Engineer: What surface does this minibinder cover? Its target is a DUF3489 domain-containing protein from Parvularcula.

The target sequence, possibly one domain of the protein, is MEHTYTISGLLEHRAQVAGEVEFYRHKAAHAAELLGAVDQVLRSLGYEGSDITAPPKRVQAAGLFRRGELSRTIMATLREAPEGVTVDGIARLICRERGWDTDDAKWMTALRAKIGRALSKKRAKGQVTSEERAGTWYWCVAPVTGRPEAPRLLAGAAG

The 90-residue starting binder is SKAIPLMESVQEAVFNDSLSPEEIDERTEKILERARGLTPEELLEVLVDLIYMLHAMIMEDDPELFKSIQNGLYILKKLIPVFIEMKKNQ

Backbone model:
């Protein structure tokens, strides 16, 4: 087949572009569903909705955490509280340490979601465990598997 | 407030990749029952929090979040009728 390298490259590019088309189609569908839900809540509060449309976000916000920083902060927090910590508890500790205001509900929701997602990934890797206690989820460092027992004192060593 | 612990239960279900569709339904029914025990103001807090979370997730442009977004939207759509019924009985 002539142009074998070109065809192979175009096939790889096509696969990537097709995947992107699927991704954006699903994203649009999800956004539309969310918009419908927002409208339902607004109607239940007596508001008839708005046709005002804001432009889509054009610049991602700067990262709140450097690479690995959130993960290390979460693990440090959990190690200091072996009985368990809630997502909200971790979020508030981070805010206290960084001087961030906890009164902004939208911002706190975003922070809690980021923490909750990170915890779920760590649970999947076996690094943390979770337990629901009276309707509230608590997170702990996972027990270390295979931890050696403390060395035993040798009986008769003196004798 | 009972709103934060309920929202954290929603988050756990949304981000738990090991849940089958049947387990999601079971978690959702427990969430709905707890929601009925809230005040309308508390449940509105949960709805707004879930809406904000889902918006942020959609905007992350992360294909790994598709299932989580679907589950979150499913739960949101189930919670809204609970809120509407609660407001009727106010």
């Amino acid at each position: 087949m002539e142009h074998t390298y070109t065809i192979s490259g175009l096939l790889e590019h096509r696969a990537q572009v097709a995947g992107e088309v699927e991704f954006y189609r699903h994203k649009a569908a999800h956004a539309a569903e969310l918009l419908g839900a927002v409208d339902q809540v607004l109607r239940s509060l007596g508001y008839e909705g708005s046709d005002i449309t804001a432009p889509p976000k054009r610049v991602q916000a700067a990262g709140l955490f450097r690479r690995g920083e959130l993960s290390r902060t979460i693990m440090a927090t959990l190690r200091e509280a072996p009985e368990g910590v809630t997502v909200d508890g971790i979020a508030r500790l981070i805010c206290r340490e960084r001087g961030w205001d906890t009164d902004d509900a939208k911002w706190m929701t975003a922070l809690r979601a980021k923490i909750g997602r990170a915890l779920s990934k760590k649970r999947a890797k076996g690094q943390v465990t979770s337990e629901e206690r009276a309707g509230t989820w608590y997170w702990c460092v996972a027990p270390v598997t295979g931890r050696p027992e403390a060395p035993r004192l040798l009986a008769g060593a003196a004798g | 407030s009972k709103a934060i612990p309920l929202m954290e239960s929603v988050q756990e279900a949304v981000f738990n990749d090991s849940l089958s569709p049947e387990e999601i339904d079971e978690r959702t029914e427990k969430i709905l029952e707890r929601a009925r025990g809230l005040t309308p103001e508390e449940l509105l807090e949960v709805l707004v929090d879930l809406i904000y979370m889902l918006h942020a997730m959609i905007m992350e442009d992360d294909p790994e979040l598709f299932k989580s977004i679907q589950n979150g939207l499913y739960i949101l759509k189930k919670l809204i009728p609970v809120f509407i019924e609660m407001k009727k009985n106010q």

Analyst: It covers two neighbouring regions. One is a largely hydrophobic helix face running from target Phe23 to Leu45, which meets binder helices 3 and 4. The other is more charged and includes target Asp88, Arg112, Arg117 and Arg123, beside strands bearing Glu132 and Trp137. Structures and outcomes here are computed, not measured, with each substitution's effect inferred from how a model scores the interface.

Engineer: With the starting binder as the working design, what does Pro5 to Ala do in helix 1?

Analyst: Predicted binding is about the same. The proline only grazes target Gly135 and Thr136, and so does the alanine. Alanine generally suits a helix better, but that brings no visible benefit at this peripheral position, so Pro5 stays.

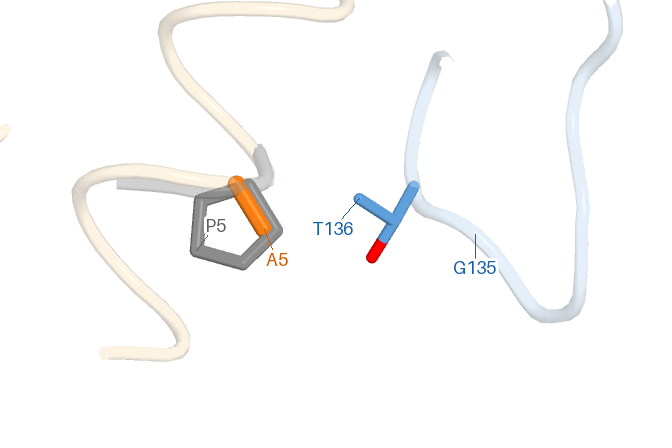
Binder Pro5 to Ala near target Gly135 and Thr136, with the old side chain gray, the new one orange and target residues blue. In every panel, a dashed line is a polar contact in that particular model; the text goes by what most predictions agree on, which may be fewer bonds.

Engineer: How does Tyr52 to His fare in helix 3?

Analyst: That candidate is inferior by the score, and Tyr52 is kept. Both rings rest against target Lys106, so the contacts alone don't explain the loss. Histidine is smaller and more polar, and may cover the hydrocarbon part of the lysine less well.

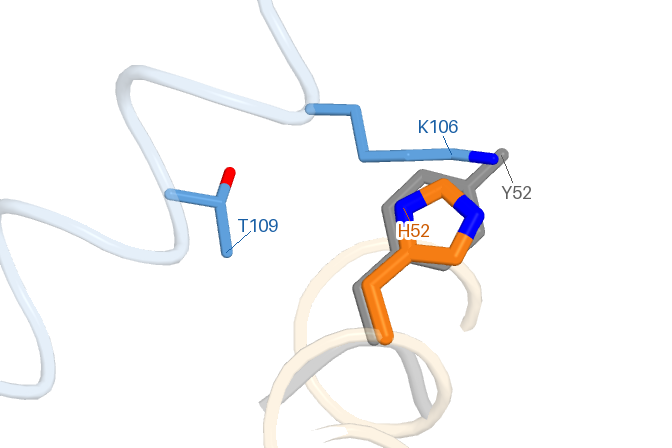
Binder Tyr52 to His, shown with target Lys106 and Thr109.

Engineer: What about Ser9 to Gln in helix 1?

Analyst: Predicted binding is weaker. Serine makes a hydrogen bond to the backbone of target Gly135, whereas glutamine gives that up and lies against target Trp137. The longer side chain probably carries its polar group past a partner that serine reaches comfortably. The working design keeps Ser9.

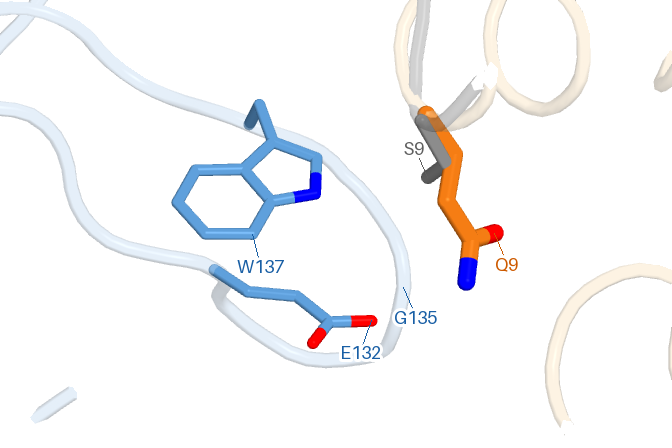
Binder Ser9 to Gln beside target Glu132, Gly135 and Trp137.

Engineer: In helix 2, what follows from Arg34 to Lys?

Analyst: The score is essentially level. Like arginine, lysine forms a salt bridge with target Glu132, touches target Gly135 and hydrogen bonds to its backbone. Elsewhere, binder Phe15 loses its backbone hydrogen bond to target Ser120, and binder Asp49 its salt bridge to target Arg112, without evident cost. Either positive side chain seems to serve, and Arg34 remains.

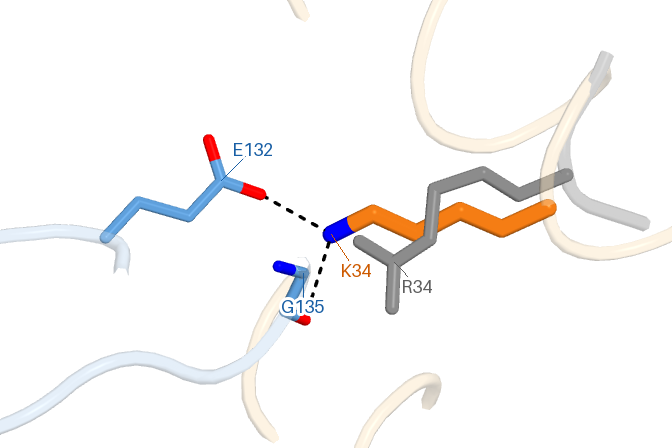
Binder Arg34 to Lys with target Glu132 and Gly135.

Engineer: And Glu12 to Pro, back in helix 1?

Analyst: This candidate is far inferior by the score and is dropped. Proline still touches target Trp137, but the glutamate's salt bridge to target Arg123 is gone, and binder Glu8 loses contact with target Val87. New contacts from binder Asn16 to target Arg123 and binder Ile58 to target Ala31 don't compensate. The missing charge is a likely cause, though proline may also distort the helix.

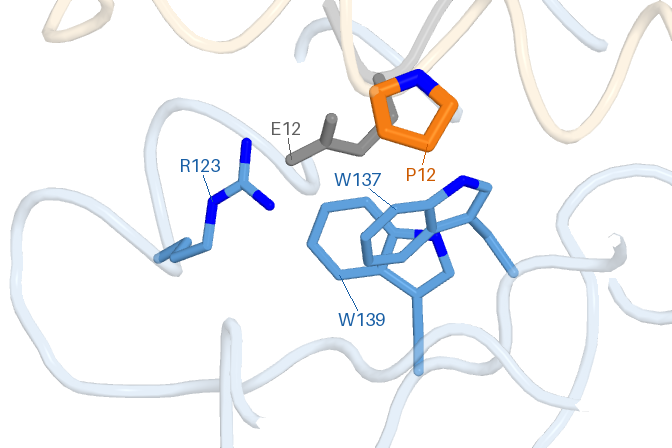
Binder Glu12 to Pro among target Arg123, Trp137 and Trp139.

Engineer: What does Tyr52 to Phe give?

Analyst: It leaves predicted binding about unchanged, so the tyrosine stays. Phenylalanine sits against target Lys106 just as tyrosine does. Taken with the histidine candidate, this suggests that the hydroxyl is dispensable and that a larger, less polar ring is what suits the spot.

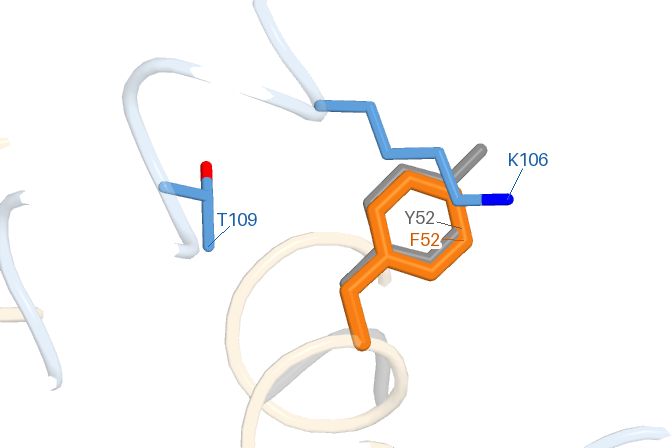
Binder Tyr52 to Phe next to target Lys106 and Thr109.

Engineer: How does Phe15 to Asn in helix 1 compare?

Analyst: It roughly ties with the working design. Phenylalanine lies across target Ala113, Gly116 and Arg117, and its backbone hydrogen bonds to target Ser120. Asparagine retains only the Arg117 contact. The contacts don't explain why so much can go at no apparent cost, which is a reason not to judge a residue by its footprint alone. Phe15 is retained.

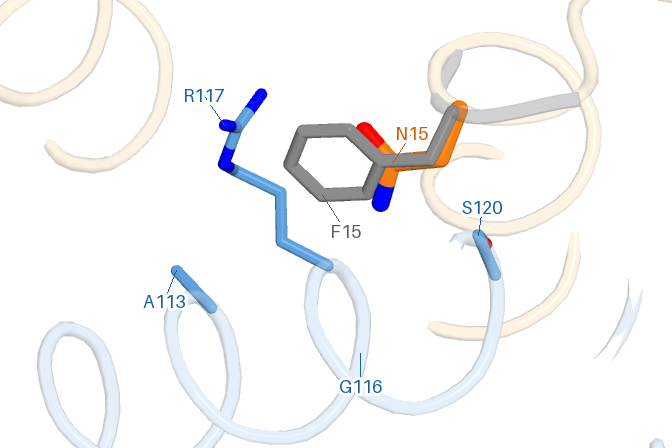
Binder Phe15 to Asn with target Ala113, Gly116, Arg117 and Ser120.

Engineer: What happens with Ala56 to Met in helix 3?

Analyst: Predicted binding is stronger, and this candidate becomes the working design. Neither alanine nor methionine holds a consistent contact with the target, so direct contacts don't account for the gain. The longer, flexible hydrophobic side chain might fill space or steady nearby residues, but that is conjecture.

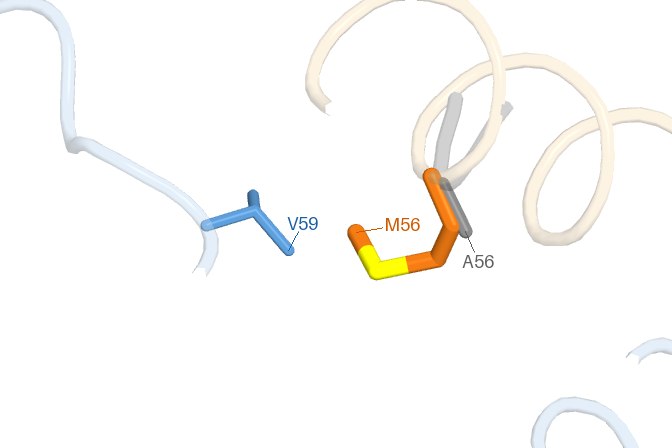
Binder Ala56 to Met, shown with target Val59.

Engineer: With Met56 in place, what does Glu8 to Asp do in helix 1?

Analyst: The result is inferior by the score. Glutamate rests against target Val87 and Asp88 and hydrogen bonds to the Asp88 backbone, despite their like charges. Aspartate, one methylene shorter, only brushes that area. Binder Gln11 gains a hydrogen bond to the backbone of target Arg112, but binder Glu12 loses packing against target Arg123, and binder Lys30 loses a salt bridge to target Glu132. Reach appears to matter, and Glu8 stays.

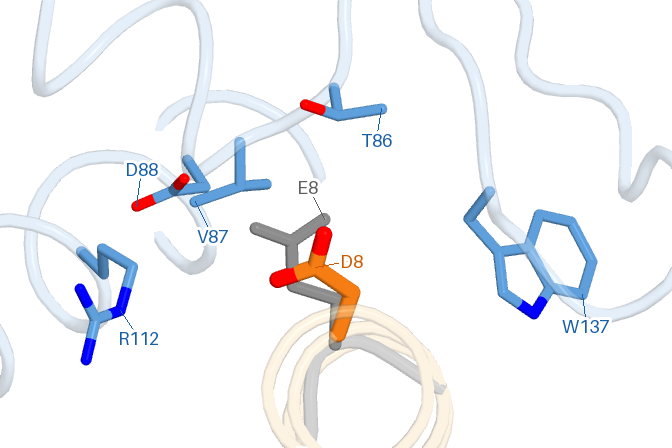
Binder Glu8 to Asp near target Thr86, Val87, Asp88, Arg112 and Trp137.

Engineer: And Ile4 to Leu, near the beginning of that helix?

Analyst: By the score it is superior, so Leu4 joins Met56 in the working design. Both isomers lie against target Asp88 and Arg112, and the differences appear elsewhere. Binder Gln11 gains a hydrogen bond to the backbone of target Arg112, binder Phe15 meets target Ala113, and binder Glu64 forms a salt bridge with target Lys121. Against that, binder Glu12 and Asp49 lose packing against target Arg123 and Thr109 respectively, and binder Lys30 loses its bridge to target Glu132. Leucine favors helices more than beta-branched isoleucine does and may help helix 1 settle, though these mixed changes single out no cause.

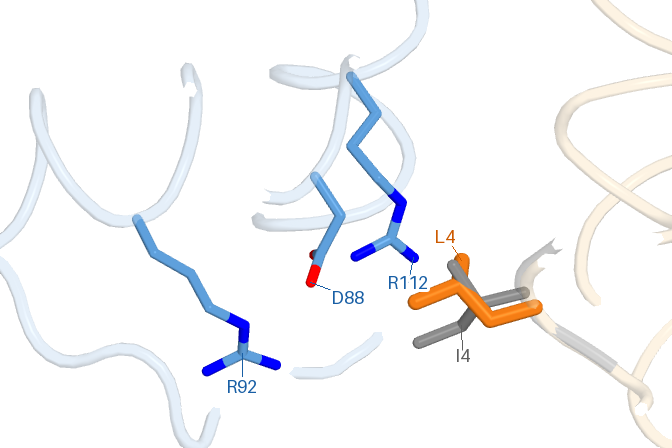
Binder Ile4 to Leu with target Asp88, Arg92 and Arg112.

Engineer: Over in helix 4, how does Ile80 to Val fare?

Analyst: There is no appreciable change in predicted binding. Isoleucine touches target Ala37, Gln40 and Val41, while the smaller valine reaches only the latter two. That remaining packing seems sufficient, but with nothing gained, Ile80 is kept.

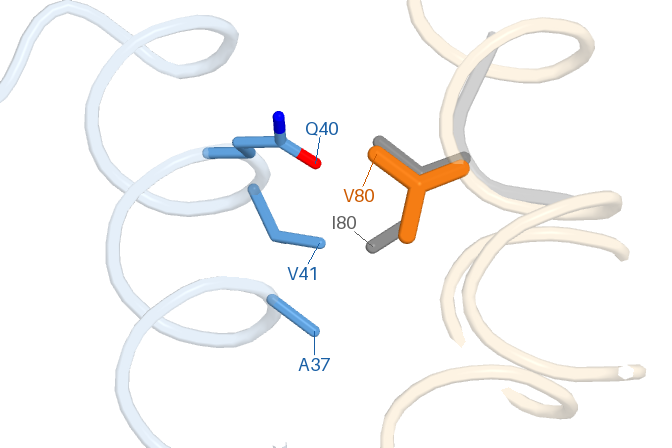
Binder Ile80 to Val beside target Ala37, Gln40 and Val41.

Engineer: What about Asp17 to Glu, in the loop after helix 1?

Analyst: The two are about even by the score. Aspartate just skims target Ser120, and glutamate finds no lasting partner. The position probably contributes little to the interface with either acid, and the substitution is not carried forward.

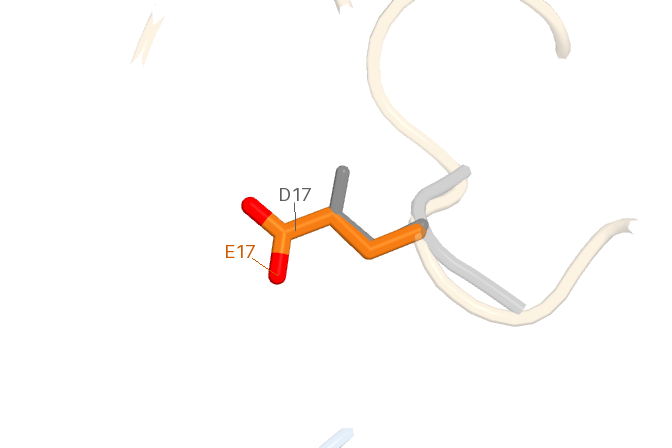
Binder Asp17 to Glu, with no target residue near enough to draw.

Engineer: What comes of Arg34 to Gln?

Analyst: It weakens predicted binding, so Arg34 stays. Glutamine preserves the hydrogen bond to the backbone of target Gly135, but loses the packing there and the salt bridge to target Glu132. Since lysine keeps all of these and holds level, the position appears to need a long, positively charged side chain.

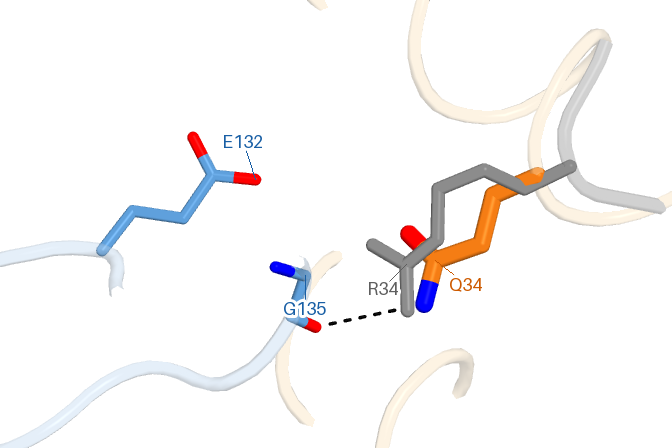
Binder Arg34 to Gln alongside target Glu132 and Gly135.

Engineer: How does Glu8 to Lys turn out?

Analyst: Predicted binding is far weaker, and the candidate is set aside. Lysine might seem a natural partner for target Asp88, yet it makes no stable target contact, giving up the glutamate's backbone hydrogen bond there and its packing against target Val87. The binder also shifts position. Its Leu4 leaves target Asp88 and Arg112, and its Gln11 loses the hydrogen bond to that arginine's backbone. Together with the aspartate result, this suggests that a hydrogen bond acceptor at the proper distance matters more than simple charge pairing.

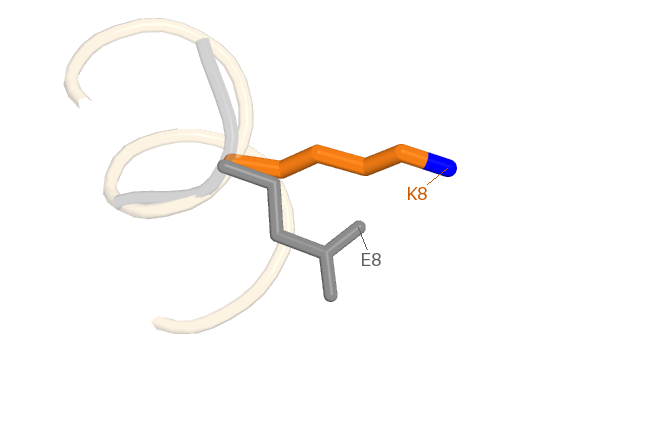
Binder Glu8 to Lys, with the old binder laid onto the new pose and no target residue close enough to draw.

Engineer: What does Leu73 to Glu do in helix 4?

Analyst: It scores about the same as the working design. Leucine lies against target His30, Glu33 and Leu34. Glutamate keeps the His30 contact and adds a hydrogen bond to it, but sits near the like charge of Glu33. Binder Glu12, His55 and Met59 gain contacts with target Arg123, Leu34 and Lys27 respectively, while binder Gln11, Ile58 and Glu60 lose theirs with target Arg112, Lys27 and Arg117. The gains and losses may cancel, and Leu73 remains.

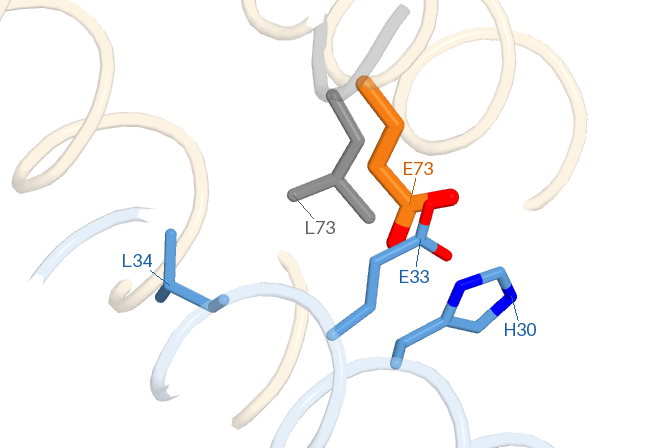
Binder Leu73 to Glu with target His30, Glu33 and Leu34.

Engineer: And Glu12 to Phe?

Analyst: That substitution is far inferior by the score and is not adopted. The ring contacts target Arg123, Trp137 and Trp139, but cannot reproduce the glutamate's salt bridge to Arg123. Proline and phenylalanine differ greatly, yet both remove that bridge at heavy cost, which points to the negative charge as the important feature.

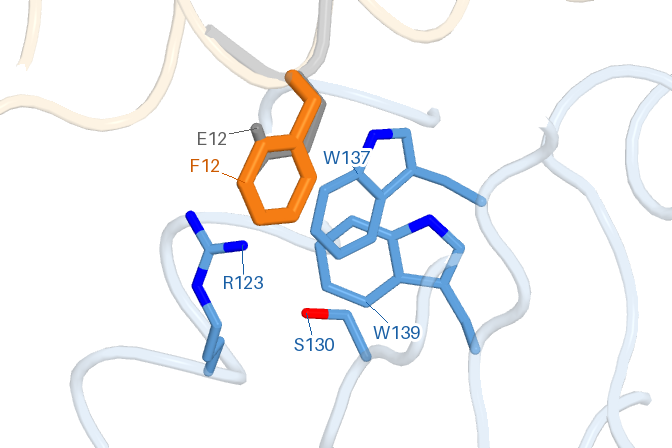
Binder Glu12 to Phe among target Arg123, Ser130, Trp137 and Trp139.

Engineer: Which design comes out best overall?

Analyst: It is the one carrying Ala56 to Met and Ile4 to Leu. Its predicted binding is far stronger than the starting binder's, and its interface is modelled with confidence, though whether it really binds is unknown.

Its sequence is SKALPLMESVQEAVFNDSLSPEEIDERTEKILERARGLTPEELLEVLVDLIYMLHMMIMEDDPELFKSIQNGLYILKKLIPVFIEMKKNQ

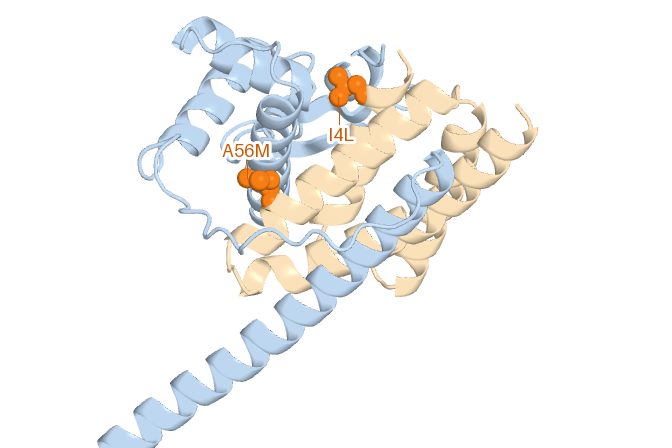
The whole final complex, with the target pale blue, the binder pale orange, and the side chains from Ile4 to Leu and Ala56 to Met as orange spheres.

Engineer: So what does this target want from a binder?

Analyst: The predictions favor well-placed polar side chains on binder helices 1 and 2. Glu8 reaches the backbone of target Asp88, the short Ser9 meets the backbone of target Gly135, Glu12 pairs with target Arg123, and Arg or Lys at binder position 34 pairs with target Glu132. They also favor Leu at binder position 4, Met at 56, and Tyr or Phe at 52 against target Lys106.

In the model, binder Ile51, Leu54, Ile58, Phe66, Leu76 and Phe83 cover the target's hydrophobic helix face, while binder Glu60, Asp62 and Glu64 pair with target Arg117. No candidate varies these, so their individual worth is uncertain. Binder positions 5, 15, 17, 73 and 80 each tolerate the one alternative considered.

The predictions argue against shortening Glu8 or reversing its charge, lengthening Ser9 to Gln, neutralizing Arg34, putting His at position 52, or trading the charge of Glu12 for a proline or an aromatic ring.